Researcher: A phenylalanine set among glutamates on a helix marks this site on the target, a DUF3240 domain-containing protein from Marinilabiliaceae. The binder is an antibody Fv.

Target sequence: MKLLIAITVAEYRERLQEFFSEHQVSYYNEIETKGMRKIEKQHRLGNWFGKQTMGVDNITFIAFVGNEQADGLLENLLQCKAEMPQCNINAYVIDVEKGV

Starting design: VH: QVQLVQSGAEVKKPGASVKVSCKASGYYFTIFRIHWVRQAPGQGLEWMGYIDPQDGTTNYHQNFKDRVTMTRDTSISTAYMELSRLRSDDTAVYYCARKFPLFKHKSPLAPWGQGTTVTVSS VL: DIVMSQSPSSLSASVGDRVTITCKSSQSLYRSKDGENYLAWYQQKPGKSPKLLILWASNSYSGVPDRFSGSGSGTDFTLTISSLQPEDFATYYCQQSYSGPTFGQGTKLEIK

Modeller: That phenylalanine is F19. Binder residues carry the label heavy or light, the rest are the target's, and numbering runs sequentially along each chain. Every structure and effect here is computed, not measured.

Researcher: In CDR-H3, heavy K104 and H105 both make backbone hydrogen bonds with target E22, and the lysine also rests against it. Suppose heavy K104→S/H105→D were present. Would the binder be better or poorer?

Modeller: Far poorer, by prediction, with no dependable pose. Removing a positive charge and adding a negative one beside a glutamate may be responsible, though the swaps aren't separated here.

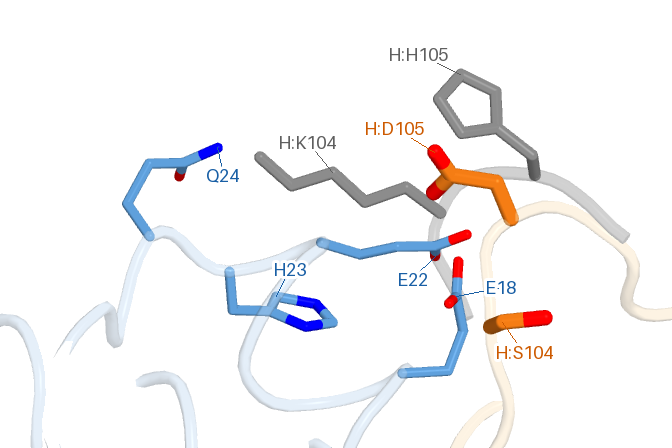
Heavy K104→S/H105→D laid onto the earlier pose, with old side chains gray, new ones orange, and target E18, E22, H23 and Q24 blue. Only one of the repeated predictions is pictured each time, with dashes for its possible hydrogen bonds; the description keeps to bonds found in a majority of the models.

Researcher: So the start remains the reference, the best design so far. Its heavy F103 lies against target R15, E18, F19 and E22, beside heavy K104 on E22. Would heavy F103→V/K104→R tighten or compromise the hold?

Modeller: The prediction is a weaker hold, and the pose is uncertain. Arginine keeps the charge, so I suspect the lost aromatic ring, but either swap could contribute.

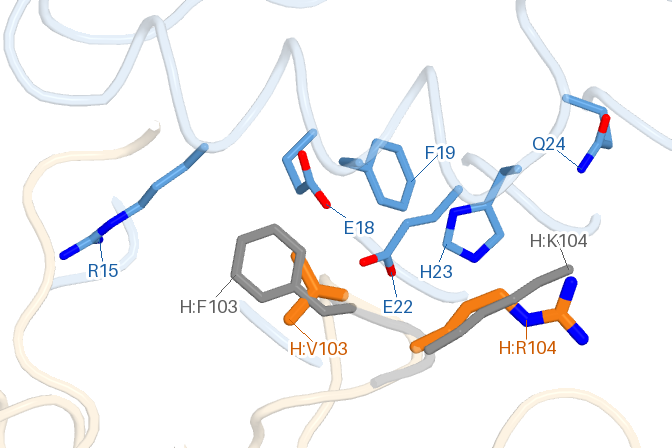
Heavy F103→V/K104→R near target R15, E18, F19, E22, H23 and Q24.

Researcher: Heavy R98 in CDR-H3 forms a salt bridge with target E83, and light D34 in CDR-L1 touches E14. What's the verdict on heavy R98→Y/light D34→N?

Modeller: Unfavourable, with much weaker predicted binding and no reliable placement. Tyrosine cannot keep the salt bridge, a plausible cause that this pair doesn't isolate.

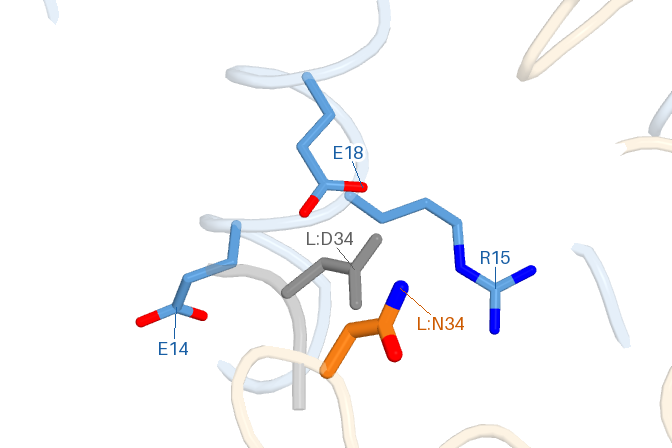
Light D34→N near target E14, R15 and E18.

Researcher: Light Y61 in CDR-L2 leans on target E83. Rate light Y61→D as positive, negative or null for affinity.

Modeller: Strongly negative, as modelled on this reference. Aspartate brings a like charge near E83, but without a trustworthy pose the contacts can't establish the cause.

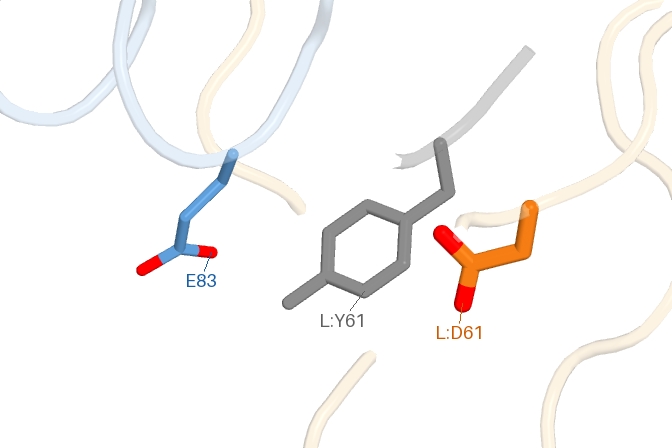
Light Y61→D beside target E83.

Researcher: Evaluate light Y61→S, which replaces the same ring against target E83.

Modeller: No discernible effect on predicted affinity, so the reference stays. The serine hydrogen-bonds to the E83 backbone, while light S60 loses its backbone bond with Q86. Those changes may offset each other, and the ring itself seems dispensable.

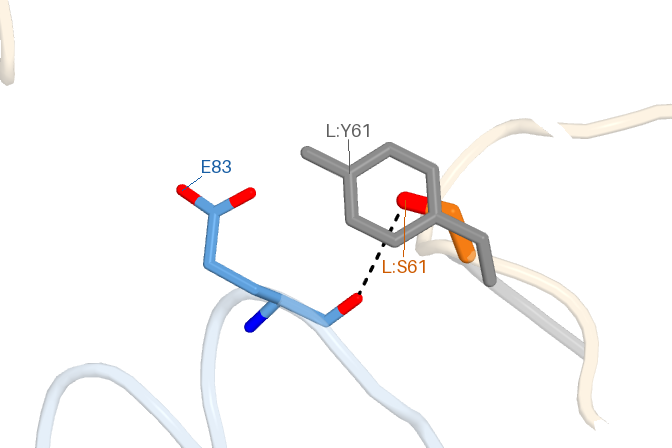
Light Y61→S beside target E83.

Researcher: Heavy L102 in CDR-H3 sits against target F19 and has a backbone hydrogen bond with N76. Verdict on heavy L102→V?

Modeller: Highly detrimental to computed binding, and the pose is unresolved. Valine is shorter and branches nearer the backbone, so it may fall short of the hydrophobic surface around F19.

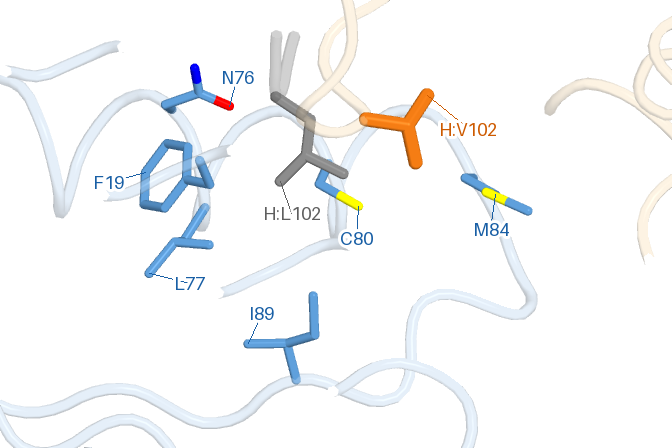
Heavy L102→V among target F19, N76, L77, C80, M84 and I89.

Researcher: Heavy Y28 in CDR-H1 rests on target E75. Suppose heavy Y28→K were present. Would the binder be better or poorer?

Modeller: Better, by prediction, and this variant becomes the reference. The lysine only grazes E75, and elsewhere light D34 now sits near the like-charged E18. Those contacts don't explain the gain, though a positive charge may suit this acidic surface at longer range.

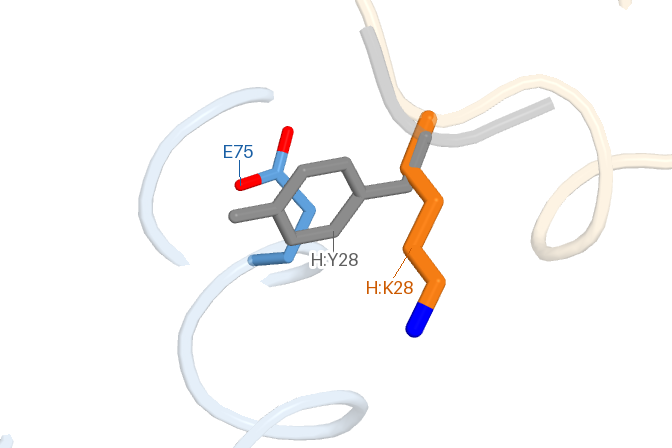
Heavy Y28→K beside target E75.

Researcher: Next door, heavy Y27 just brushes target E75 and Q79, while light R31 in CDR-L1 forms a salt bridge with E18. Would heavy Y27→K/light R31→G tighten or compromise the hold?

Modeller: It is expected to compromise it severely, and no clear pose emerges. Glycine gives up the salt bridge and may loosen its loop, while the tyrosine might support CDR-H1. Neither swap can be blamed alone.

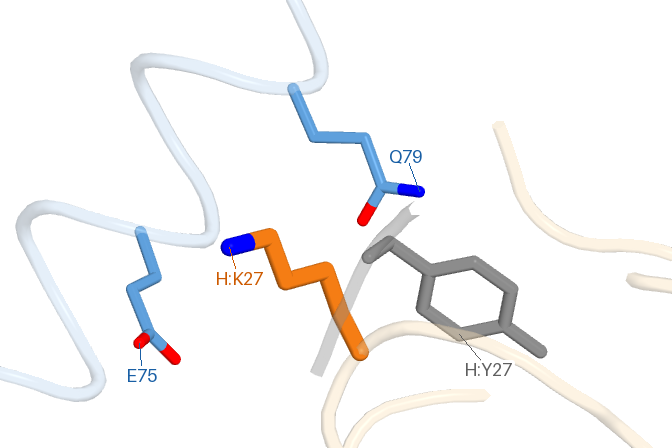
Heavy Y27→K near target E75 and Q79.

Researcher: Heavy F103 still covers target R15, E18, F19 and E22, and light N59 in CDR-L2 touches M84 and Q86. What's the verdict on heavy F103→E/light N59→Y?

Modeller: Unfavourable, with weaker modelled binding. The glutamate forms a salt bridge with R15, and the tyrosine keeps both of the asparagine's partners. Heavy H105 also gains contact with E22, and light W56 with R15. Perhaps these cannot repay losing a ring against F19 and placing an acid near E18 and E22, though the tyrosine may contribute too.

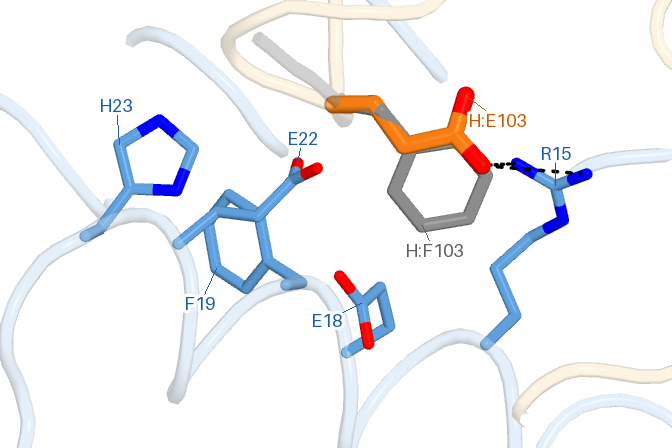
Heavy F103→E near target R15, E18, F19, E22 and H23.

Researcher: Heavy F100 in CDR-H3 presses against target E83 and M84. Rate heavy F100→Y as positive, negative or null.

Modeller: Strongly negative for predicted affinity, with no dependable pose. The only addition is a hydroxyl, which suggests a snug spot with no room or bonding partner for it.

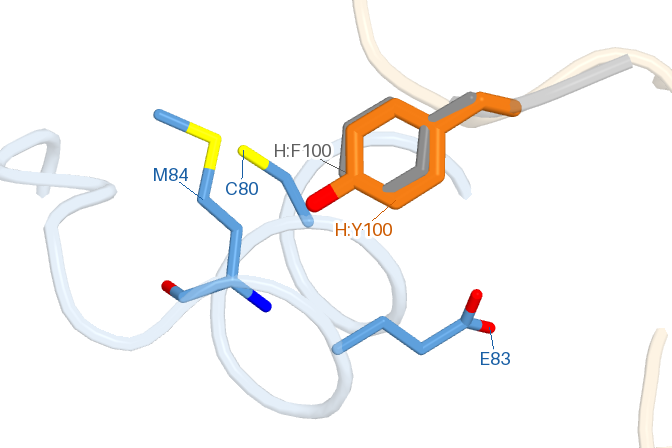
Heavy F100→Y near target C80, E83 and M84.

Researcher: In the current reference, heavy L102 touches target R15, F19 and C80 and keeps its backbone bond with N76. Evaluate heavy L102→F.

Modeller: Computed affinity increases, and the swap is carried forward. Phenylalanine retains those contacts and reaches L16, L77 and I89. Nearby, R15 gains packing from light E36 and loses it from heavy F103. The larger ring appears to fill a hydrophobic pocket between the helices, which also fits valine's poor showing.

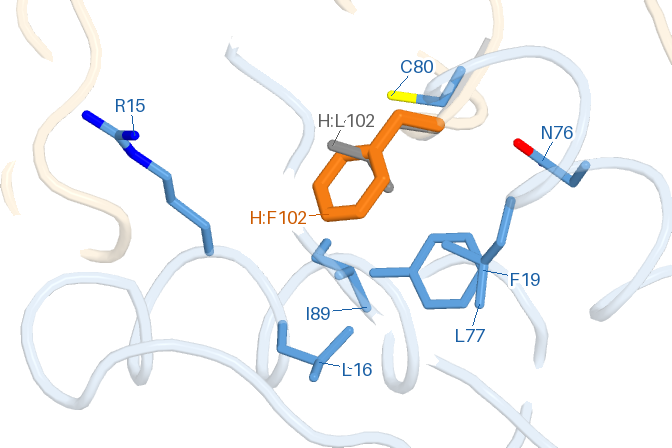
Heavy L102→F among target R15, L16, F19, N76, L77, C80 and I89.

Researcher: Light G35 in CDR-L1 has no consistent contact with the target. Verdict on light G35→K?

Modeller: Beneficial for predicted binding, so it joins the reference. The lysine lies along target E14, forms a salt bridge with it, and has a backbone hydrogen bond with R15. Heavy K106 also gains a salt bridge with E18. Pairing more of this helix's acids probably accounts for the gain.

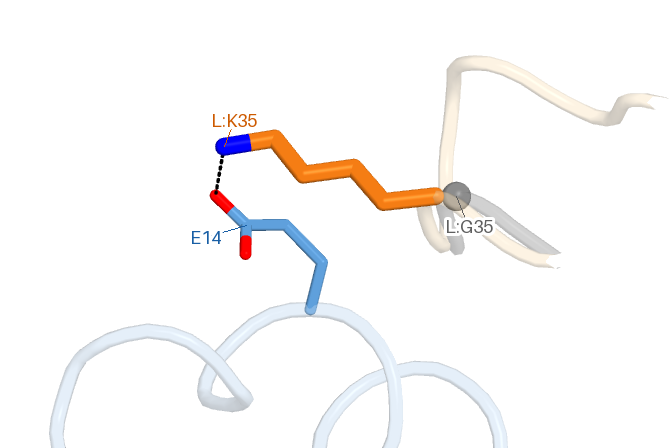
Light G35→K beside target E14.

Researcher: In that loop, light R31 forms a salt bridge with target E18, and light E36 another with R15. Suppose light R31→N/E36→R were present. Would the binder be better or poorer?

Modeller: Poorer, as modelled. The asparagine scarcely reaches E18, and the new arginine lies against the like-charged R15. Light K35 loses its packing with E14, although heavy Y27 settles against Q79. Breaking the charge pairs is the likely cost, with each swap's share unknown.

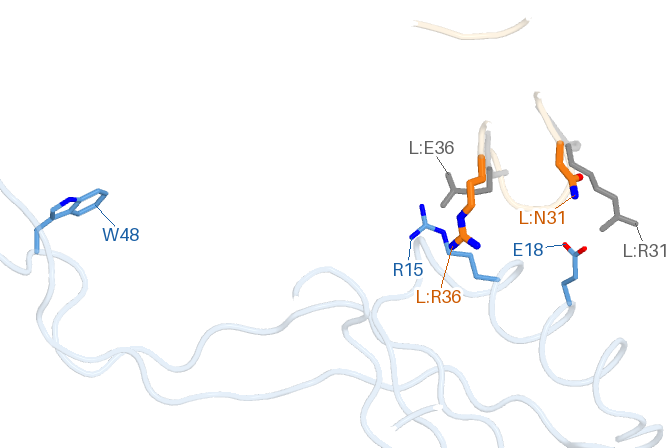
Light R31→N/E36→R near target R15, E18 and W48.

Researcher: Light W56 in CDR-L2 rests on target M84. Would light W56→L tighten or compromise the hold?

Modeller: The hold is predicted to weaken. Leucine leaves M84 and only skims R15. Light R31 gains packing with E18, but heavy F102 loses L16, and heavy F103 loses E18 and E22. Tryptophan's bulk may both cover M84 and brace CDR-H3.

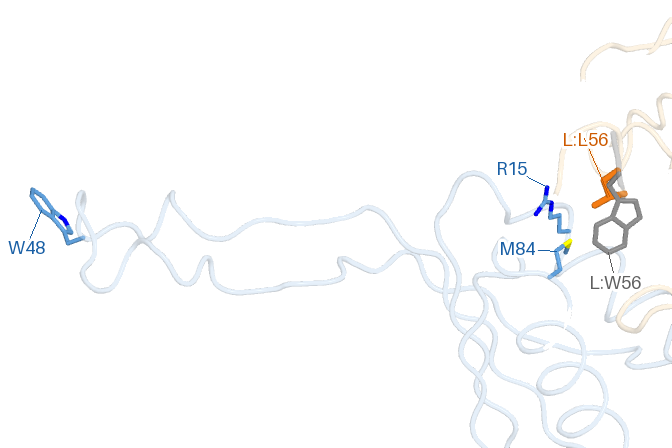
Light W56→L near target R15, W48 and M84.

Researcher: Heavy K104 now lies against target E22 and H23, keeping its backbone bond with E22. What's the verdict on heavy K104→S alone?

Modeller: Unfavourable, with much weaker expected binding. Serine hydrogen-bonds to E22, but its neighbours shift. Heavy F102 loses L16, F19 and a backbone bond with H23 while picking up M84, and heavy F103 picks up Y12 and R15. The long, positive side chain seems to keep the loop seated, so its loss may also have hurt the earlier variant containing this swap.

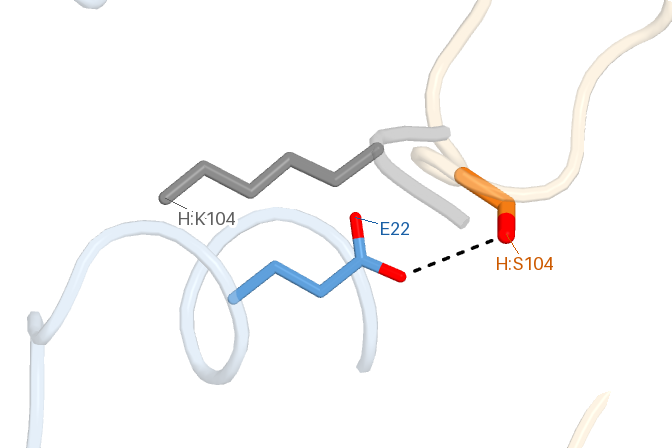
Heavy K104→S beside target E22, with the old binder laid onto the new pose.

Researcher: Light D34 now touches target E18, another acid, and light Y61 still leans on E83. Rate light D34→S/Y61→D as positive, negative or null.

Modeller: Positive for predicted affinity, making this the reference. Serine touches E18 without the like charge, while the new aspartate hardly meets E83. Light R31 gains packing with E18, and light W56 with R15. Heavy K104 loses packing with E22, light N59 leaves M84, and light S62 loses its backbone bond with E83.

Relieved repulsion near E18 is a plausible reason, but light D34→S is never seen alone. Light Y61→D fares far worse by itself on the starting design, so its effect apparently depends on context, in a way the contacts don't explain.

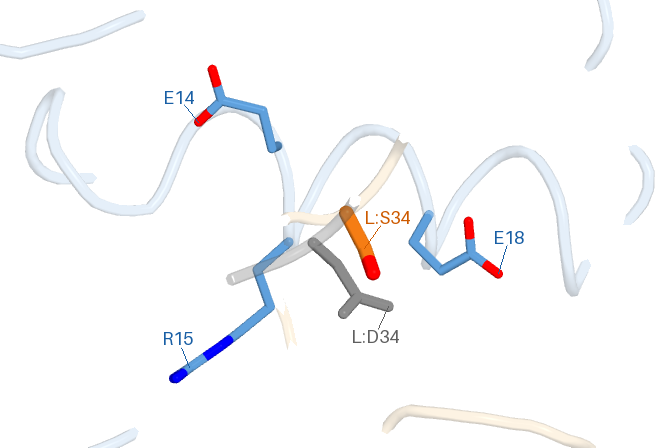
Light D34→S near target E14, R15 and E18.

Researcher: Which design is best overall?

Modeller: That last variant, which carries heavy Y28→K/L102→F and light D34→S/G35→K/Y61→D. It is predicted to bind far better than the start, with a confidently modelled interface.

Final design: VH: QVQLVQSGAEVKKPGASVKVSCKASGYKFTIFRIHWVRQAPGQGLEWMGYIDPQDGTTNYHQNFKDRVTMTRDTSISTAYMELSRLRSDDTAVYYCARKFPFFKHKSPLAPWGQGTTVTVSS VL: DIVMSQSPSSLSASVGDRVTITCKSSQSLYRSKSKENYLAWYQQKPGKSPKLLILWASNSDSGVPDRFSGSGSGTDFTLTISSLQPEDFATYYCQQSYSGPTFGQGTKLEIK

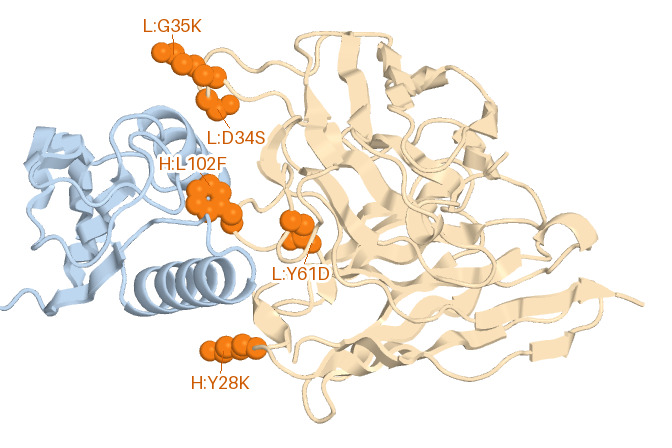
The whole final complex, with the target pale blue, the binder pale orange, and side chains that differ from the start as orange spheres.

Researcher: What does this target want from a binder?

Modeller: The predictions favour an aromatic core ringed by matching charges. At the centre, heavy F102 fills the pocket lined by target L16, F19, L77, C80 and I89. Heavy F103 covers F19, while heavy F100 and light W56 cover M84.

Around that core, they favour positive side chains facing the target's glutamates: light K35 at E14, light R31 at E18, heavy K104 and K106 near E22, and heavy R98 at E83. Target R15 takes an acid, light E36. Lysine is preferred to tyrosine at heavy 28, and a small neutral residue may suit light 34. Light 61 accepts serine, but aspartate only in some settings.

They argue against shrinking heavy 102, heavy 104 or light 56, and against adding a hydroxyl to heavy F100. Less certainly, since the evidence comes from paired swaps, they also discourage removing the ring at heavy 103 or breaking the salt bridges to target R15, E18 and E83.